# Nanobody Design Review: GFA Family Protein from Xanthomonadaceae

Target, a GFA family protein from Xanthomonadaceae (possibly one domain of it): MQANPTAATPLVATCHCGGTRIEVAVPPPELTACNCSFCSKRGGLWTYYPRDQVVVHATLHRASYSSDRMQHVHYHCARCGCSTHSDLLCSWTEDGPDFSQPRVCVNARLFDGLDLSALPVVELDGRNEW

Starting binder, a nanobody numbered sequentially along the chain: QVQLQESGGGLVQAGGSLRLSCAASGSDFDKLLFGWYRQAPGKQRELVAVIGKEYTRLADSVKGRFTISRDNAKNTVYLQMDSLRPEDTAVYYCNADSLSVRYGSYWGQGTQVTVSS

Folding the sequences together gives this model.
Amino acid sequence: MQANPTAATPLVATCHCGGTRIEVAVPPPELTACNCSFCSKRGGLWTYYPRDQVVVHATLHRASYSSDRMQHVHYHCARCGCSTHSDLLCSWTEDGPDFSQPRVCVNARLFDGLDLSALPVVELDGRNEW
Amino acid sequence: QVQLQESGGGLVQAGGSLRLSCAASGSDFDKLLFGWYRQAPGKQRELVAVIGKEYTRLADSVKGRFTISRDNAKNTVYLQMDSLRPEDTAVYYCNADSLSVRYGSYWGQGTQVTVSS
Repeated sequence: MQANPTAATPLVATCHCGGTRIEVAVPPPELTACNCSFCSKRGGLWTYYPRDQVVVHATLHRASYSSDRMQHVHYHCARCGCSTHSDLLCSWTEDGPDFSQPRVCVNARLFDGLDLSALPVVELDGRNEW
Repeated sequence: QVQLQESGGGLVQAGGSLRLSCAASGSDFDKLLFGWYRQAPGKQRELVAVIGKEYTRLADSVKGRFTISRDNAKNTVYLQMDSLRPEDTAVYYCNADSLSVRYGSYWGQGTQVTVSS
């Protein structure tokens, strides 16, 4: 990977024990808070990237969960419990899911050095929207 | 909404150079993640380069030969392609992504690059 000499360092997310390390190409412009049953119980603040803009460097203790309906794969660290990232089969549009544009979402609470209070939060009503 | 228009493709001999341009309209240019992708016949579309406000990344297959840059005053992203090889032959697509939970990815129509041996 060739970096521009004046470019900022990529943003890195780590779980508490360090067993998961994720790099994203740019800082996220916003955070998403989803109220669906699953997201409410995990407490994450989500950021969304095209799949090829996320590099997962370390997954020493990675465990996964997938519901039967959507087959998205949600990861967490089995050692320290952090919800880390998910492989999503689609992006969401006003007209519903677009399966031609898969995403990776990353729990922004894990980003080292990111000031979450400086970012807008988009509220997603997952409980009532599918 | 964002509209993207690629230009600068064409036929070039191996070892030659081309510069692709992607002009963007209708959005906050500074907030978008721009990328160049390419797709050769019968192959999957692959990432070539990405540029954000302060970050760039090139695919390993093009490091040292391609450079990505942006001109914020003209809302344009460039891909400088040097030392071109026949395997670089593809349709090159510009992509912009808003990095939003809602759908935010926009694509140009593509520009053909053909590298002859």

Both the structures and the effects on binding described here are computed, not measured, and may be wrong.

## CDR3 at the Tyr48 and Trp92 surface

The first round tested G52F/V101F. In the starting design, the binder's Gly52, in CDR2, made only slight contact with the target's Val26, while Val101, in CDR3, packed against Thr32 and Tyr48. The double change was superior by the score and became the current lead. Phe52 now packed on Val26 and Pro29, and Phe101 reached Tyr48, Trp92, Leu124 and Trp130. Larger aromatic side chains probably suit these largely nonpolar surfaces, though the round doesn't separate the two changes.

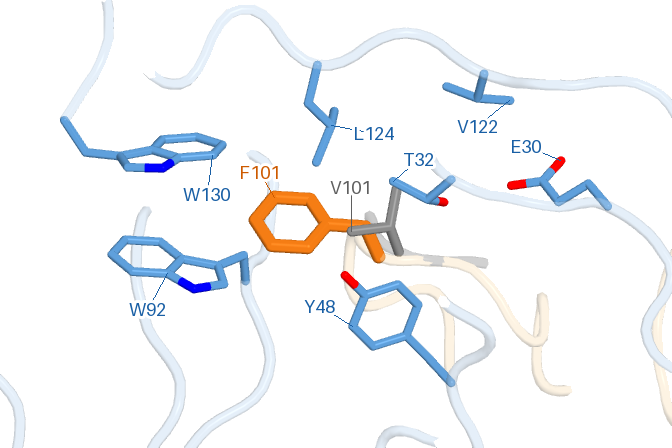
Close-up of V101F near the target's Tyr48, Trp92, Leu124 and Trp130, with the old side chain in gray, the new one in orange and target residues in blue. Here and below, any dashes link polar atoms that lie close in one sampled model; the text counts only contacts that most of the models share.

The next round stayed in CDR3 with F101N/Y103L. Phe101 held the four contacts just described, and Tyr103 shared a backbone-to-backbone hydrogen bond with the target's Trp92. The pair was predicted to bind worse, so the current lead stood. Asn101 kept only Tyr48, while Leu103 retained the backbone bond. Asn is smaller and more polar than Phe, which may explain the poorer fit among aromatic and aliphatic neighbors, but Y103L could also have contributed.

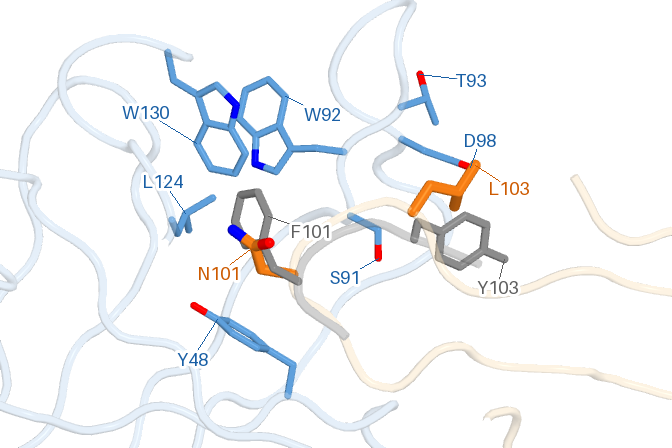
Close-up of F101N and Y103L with the target's Tyr48, Trp92, Leu124 and Trp130.

D97E/F101L followed. The binder's Asp97, also in CDR3, formed a salt bridge with the target's Arg103 and packed on Pro50; Phe101 was still in its aromatic surroundings. This version ranked far lower than the current lead, which was kept. The model could not place the altered residues reliably, so there are no new contacts to interpret. Leu lacks the aromatic ring of Phe, a possible factor, but the longer acid at 97 changed at the same time.

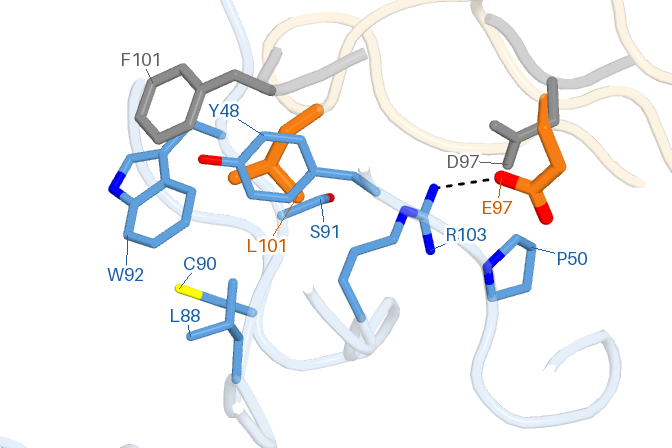
Close-up of F101L and D97E with the target's Tyr48, Pro50, Trp92 and Arg103.

## CDR2 and CDR1 along the Ala25 and Val26 loop

Attention moved to CDR2 with T56S/R57Y. Thr56 packed on the target's Pro5, and Arg57 on Ala25. The changes brought a large predicted loss, and the current lead was retained. Neither new side chain had a trustworthy position. Tyr57 may have been too bulky for its surroundings, but the contacts can't confirm this.

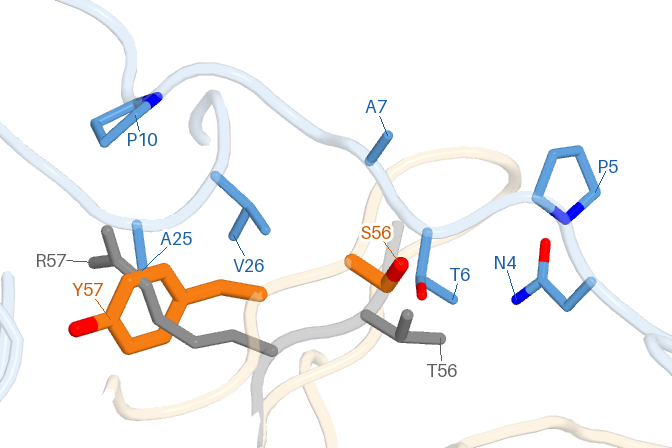
Close-up of T56S and R57Y with the target's Pro5, Ala7, Ala25 and Val26.

L33W/V50P/R57L spanned two loops. Leu33, in CDR1, packed on the target's Val26 and Gln53; Val50, in CDR2, made slight contact with Gln53; and Arg57 lay against Ala25. Together the changes were predicted to destabilize the complex strongly, leaving the current lead in place. Again, the new residues could not be placed with confidence. Proline restricts the backbone and may have disturbed CDR2, though any of the three could be responsible.

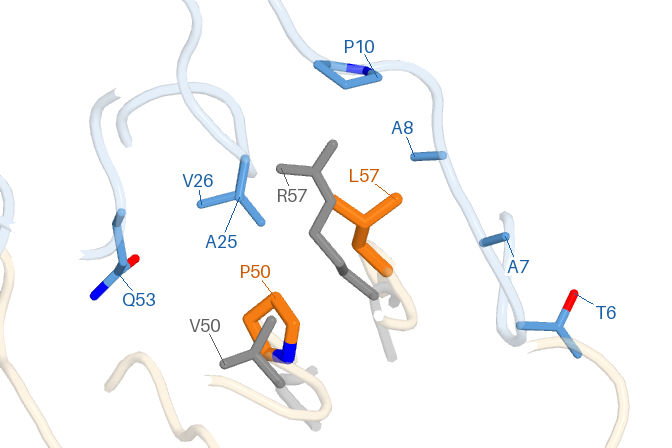
Close-up of R57L and V50P with the target's Ala7, Ala25, Val26 and Gln53.

In L33Q/Y103R, one change fell in CDR1 and the other in CDR3. Leu33 packed on the target's Val26 and Gln53, and Tyr103 held its backbone bond to Trp92. The result was far superior by the score, and this design became the current lead. Gln33 still packed on Val26 and now hydrogen-bonded to Gln53, while Arg103 made only slight contact with the target's Trp92, Glu94 and Arg103. The binding pose also shifted, losing Tyr37's hydrogen bond to Asp52 and Asp97's packing on Pro50. A polar side chain opposite Gln53 is a plausible source of the gain, but the round doesn't isolate it.

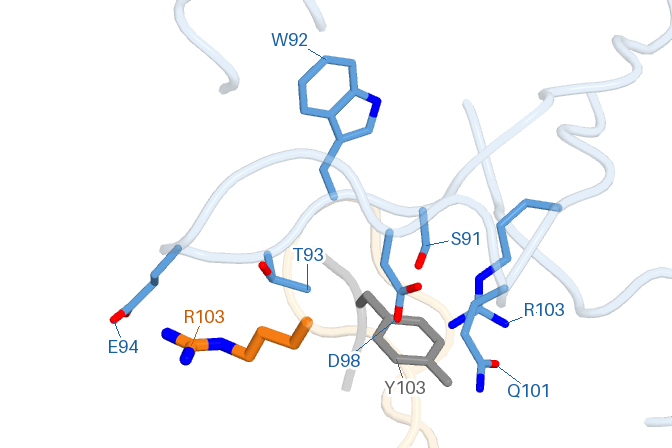
Close-up of Y103R with the target's Trp92, Glu94, Gln101 and Arg103.

## The CDR2 tip and the middle of CDR3

E54W/S98M came next. Glu54, in CDR2, had no lasting contact with the target, and Ser98, in CDR3, only grazed Pro29. The pair ranked lower than the current lead and was not carried forward. Trp54 packed on Pro5, but Met98 gained nothing. Tyr37 regained packing on Asp52 and Asp97 on Pro50, while Ser100 lost Glu30. The contacts do not account for the decline.

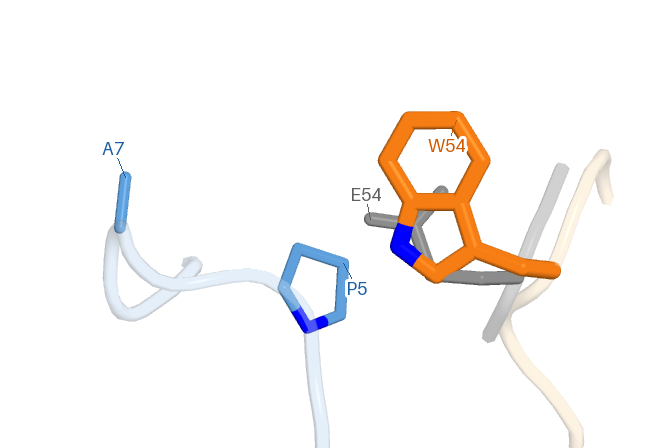
Close-up of E54W with the target's Pro5 and Ala7.

R57A/S98K/R103Y changed one CDR2 residue and two in CDR3. Arg57 packed on the target's Ala25, Ser98 lightly met Pro29, and the binder's Arg103 had only its slight contacts. The combination was predicted to stabilize the complex and became the current lead. Ala57 kept its contact with Ala25, and Lys98 remained peripheral. Tyr103 packed on the target's Ser91, Thr93, Gln101 and Arg103, bonded backbone to backbone with Trp92 and formed a hydrogen bond with Gln101. An aromatic ring with a polar hydroxyl seems well suited to this mixed surface, although the other two changes may have helped.

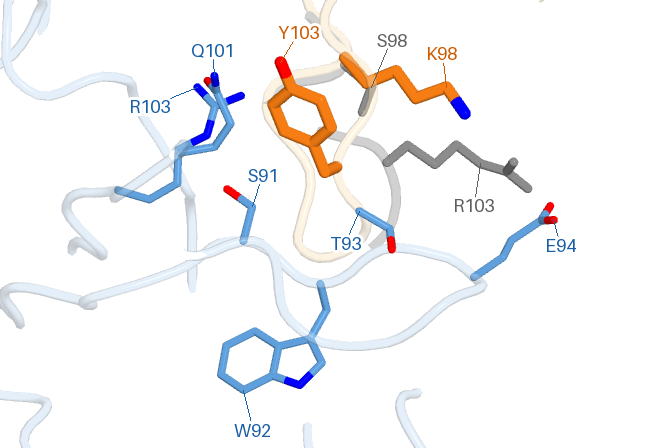
Close-up of R103Y and S98K with the target's Ser91, Trp92, Thr93, Gln101 and Arg103.

D97N/K98Y/L99V altered three neighbors in CDR3. Asp97 had its salt bridge with the target's Arg103, Lys98 touched Pro29 lightly, and Leu99 packed on Pro29 and Tyr49. Here the predicted loss was large, and the current lead stayed. No dependable placement emerged for the new residues. Asn lacks the negative charge needed to pair with Arg103, a likely contributor, but the effect can't be assigned to it alone.

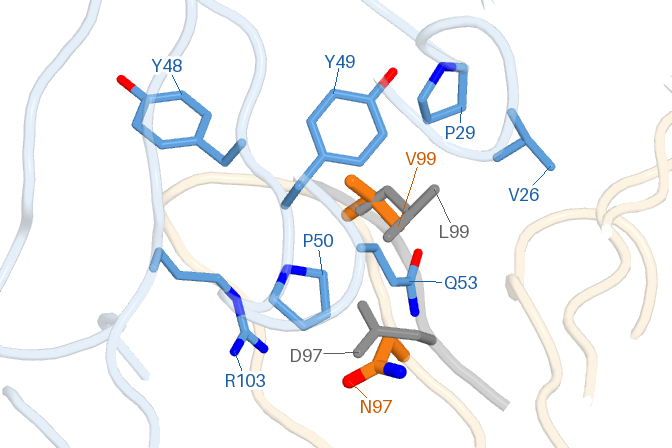
Close-up of L99V and D97N with the target's Pro29, Tyr49, Pro50 and Arg103.

## The CDR2 edge and the CDR3 contacts with Glu30 and Arg103

A57Y/L58Y/S100Y introduced three tyrosines. Ala57 packed on the target's Ala25, Leu58 brushed Gln2 and Asn4, and Ser100, in CDR3, lay close to Glu30 and Tyr48. The design was predicted to bind far worse, so the current lead held. Tyr57 packed on Pro10 and Ala25, and Tyr100 on Glu30 and Val122, but Tyr58 had no stable contact. The pose shifted, and Tyr103 lost its hydrogen bond to Gln101 and its packing there and on Ser91. The added bulk may have forced that shift.

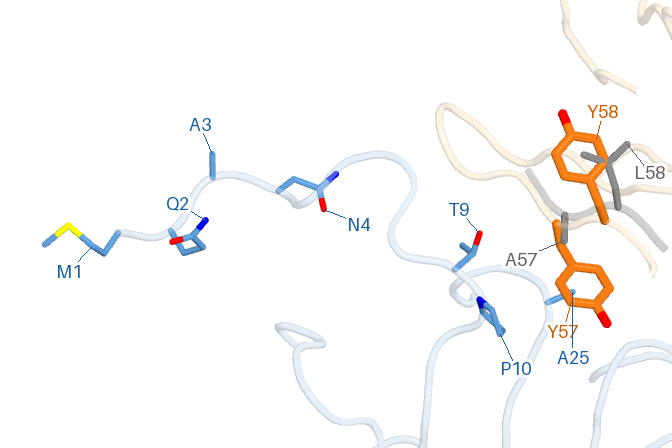
Close-up of A57Y and L58Y with the target's Gln2, Asn4, Pro10 and Ala25.

Y55M/L58M/S100G covered some of the same ground. Tyr55, in CDR2, packed on the target's Val26 and Pro27; Leu58 and Ser100 had the light contacts already described. This trio was far inferior by the score and was set aside. Met55 kept only Pro27, Met58 had no steady partner, and Gly100 formed a backbone-to-backbone hydrogen bond with Tyr48. In a shifted pose, Phe101 lost Tyr48 and Trp92. Losing the aromatic ring at 55 may have weakened the fit, though three changes came together.

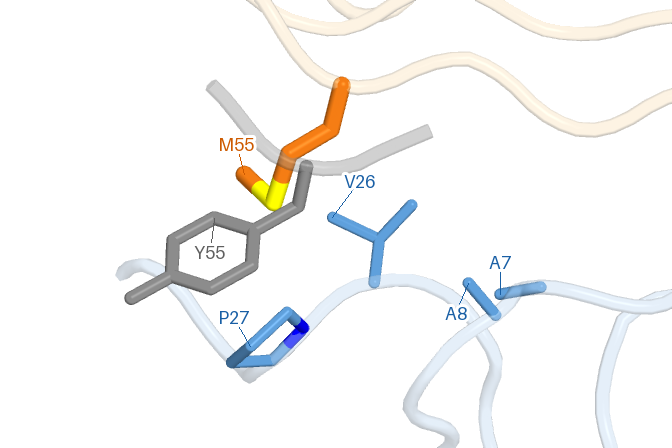
Close-up of Y55M with the target's Val26 and Pro27.

L58K/D97E/Y103T combined the CDR2 edge with two CDR3 contacts. Leu58 touched the target's Gln2 and Asn4 lightly, Asp97 paired with Arg103, and Tyr103 had its broad contacts from Ser91 to Arg103. A large predicted loss followed, and the current lead remained. Lys58 formed a backbone-to-backbone bond with Thr6; Glu97 kept the salt bridge and packed on Pro50. Thr103 kept the backbone bond to Trp92 and packed on and hydrogen-bonded to Ser91, but lost Thr93, Gln101 and Arg103. The small Thr probably can't cover what Tyr did.

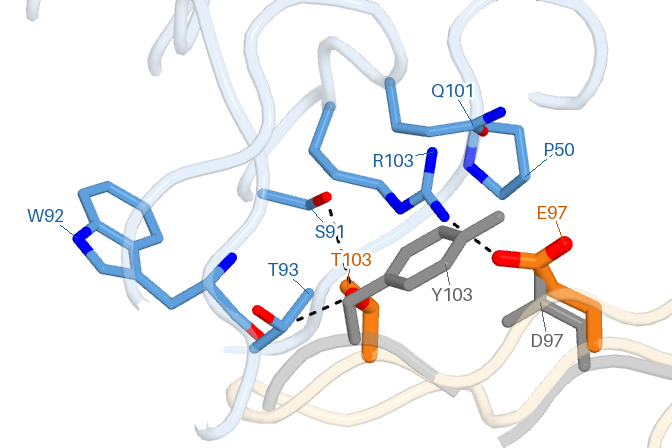
Close-up of Y103T and D97E with the target's Pro50, Ser91, Trp92, Gln101 and Arg103.

## The Glu129 side of CDR3 and the Gln53 side of CDR1

T56Y/R102M paired CDR2 with CDR3. Thr56 made slight contact with the target's Ala7 and Ala25, while Arg102 formed a salt bridge with Glu129. The score was essentially unchanged, so the current lead was kept. Tyr56 packed on Thr6, Ala7 and Ala8, and Met102 on Trp92 and Thr93. New packing may have offset the lost charge pair.

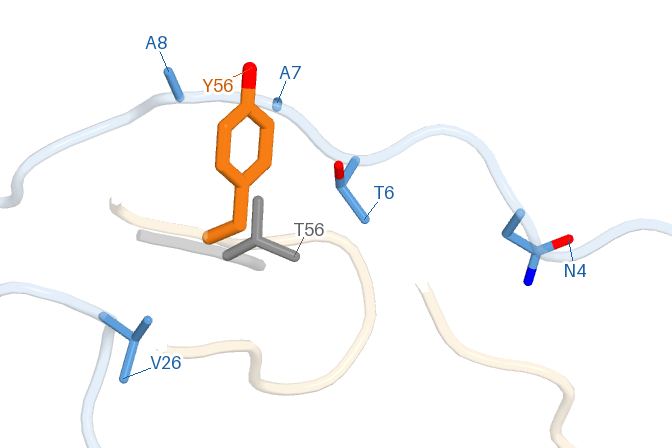
Close-up of T56Y with the target's Thr6, Ala7 and Ala8.

L58K/S100T/R102Y returned to three positions. Leu58 and Ser100 made light contacts, and Arg102 paired with the target's Glu129. This design ranked about level with the current lead and did not replace it. Lys58 packed on Asn4 and bonded backbone to backbone with Gln2, Thr100 packed on Glu30, and Tyr102 packed on Trp92 and Leu124. Here too, aromatic packing may have compensated for the missing salt bridge.

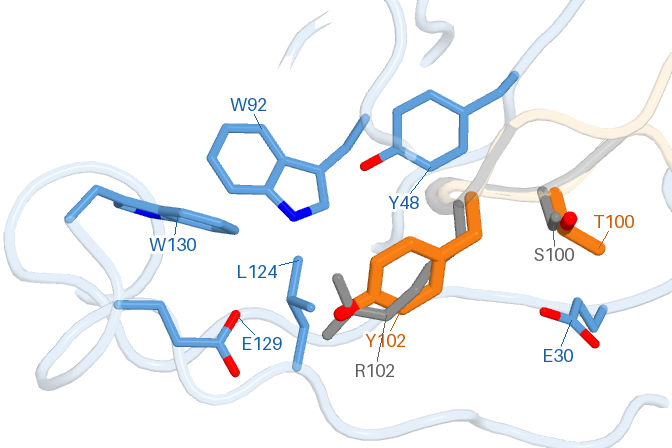
Close-up of R102Y and S100T with the target's Glu30, Trp92, Leu124 and Glu129.

Q33T/Y55I altered both sides of the Val26 contact. Gln33 packed on the target's Val26 and hydrogen-bonded to Gln53; Tyr55 packed on Val26 and Pro27. The pair was predicted to destabilize the complex severely, and the current lead stayed. Thr33 only skimmed Val26 and Gln53, and Ile55 kept Pro27 alone. The shorter Thr may not reach Gln53 well enough, but Y55I could share the blame.

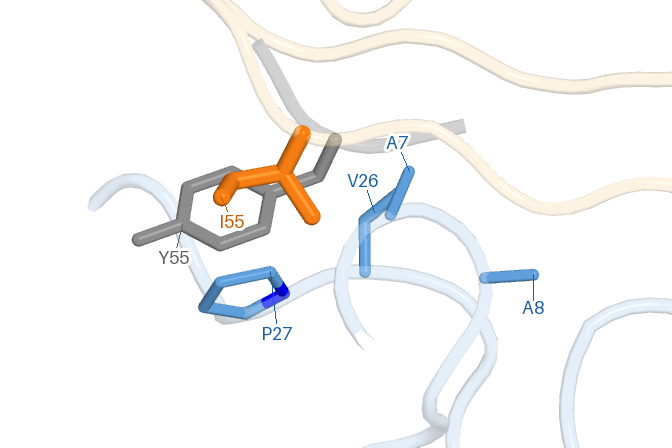
Close-up of Y55I with the target's Val26 and Pro27.

R102T/Y103F changed adjacent CDR3 residues. Arg102 paired with the target's Glu129, and Tyr103 combined packing with its hydrogen bonds to Trp92 and Gln101. The double change ranked far below the current lead, which was retained. Thr102 had only slight contact with Trp92 and Thr93. Phe103 kept the backbone bond to Trp92 and added one from its backbone to the target's Arg103, but its side chain lacks the hydroxyl that could bond to Gln101. That may matter, although R102T was present too.

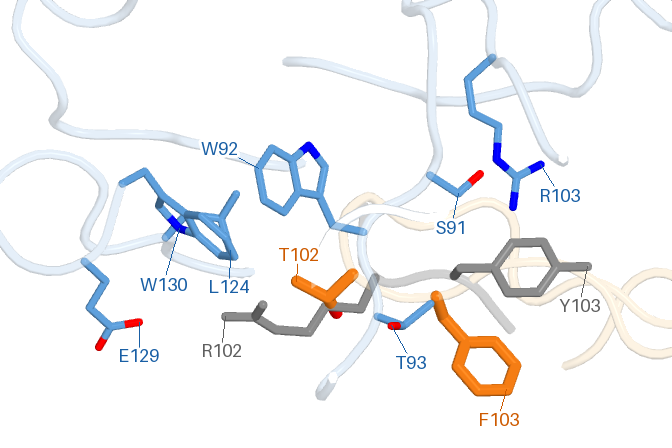
Close-up of Y103F and R102T with the target's Trp92, Thr93, Arg103 and Glu129.

## The best design

The overall best is the design from the R57A/S98K/R103Y round. Relative to the start it carries L33Q, G52F, R57A, S98K and V101F, with Tyr103 restored, and it is predicted to bind far better.

Best design: QVQLQESGGGLVQAGGSLRLSCAASGSDFDKLQFGWYRQAPGKQRELVAVIFKEYTALADSVKGRFTISRDNAKNTVYLQMDSLRPEDTAVYYCNADKLSFRYGSYWGQGTQVTVSS

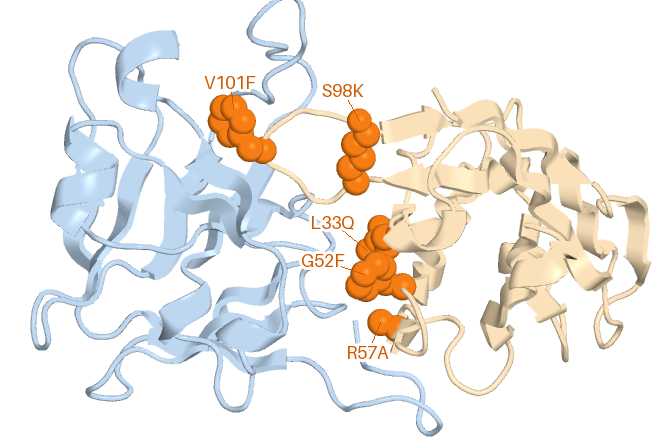
The whole final complex, with the target in pale blue, the binder in pale orange and side chains that differ from the start as orange spheres.

## What this target wants from a binder

The predictions favor a large aromatic at 101, where Phe packs among Tyr48, Trp92, Leu124 and Trp130; designs with Asn or Leu there ranked lower, always alongside another change. At 103 they favor Tyr, which offers both a ring and a hydroxyl near Gln101. Arg103 appeared in one improved design, but the return to Tyr accompanied a further gain.

At 33, Gln is favored for its contacts with Val26 and Gln53. Phe52 extends the nonpolar contact to Val26 and Pro29, and Tyr55 is best left alone, since both designs that replaced it fell far behind. Position 57 appears to want a small residue against Ala25: Ala was carried forward, while designs with Tyr or Leu did badly.

Asp97 is worth keeping opposite the target's Arg103. Glu can preserve the salt bridge, yet both designs containing it lost heavily, in company with other changes. Position 102 is more tolerant: Arg can pair with Glu129, and designs with Met or Tyr scored about the same, but the one with Thr did not.

The predictions advise against adding bulk along CDR2 without checking the pose, and against counting contacts gained at the edge as progress. Several changes were never tested alone, so single-residue versions would be the most informative next comparison.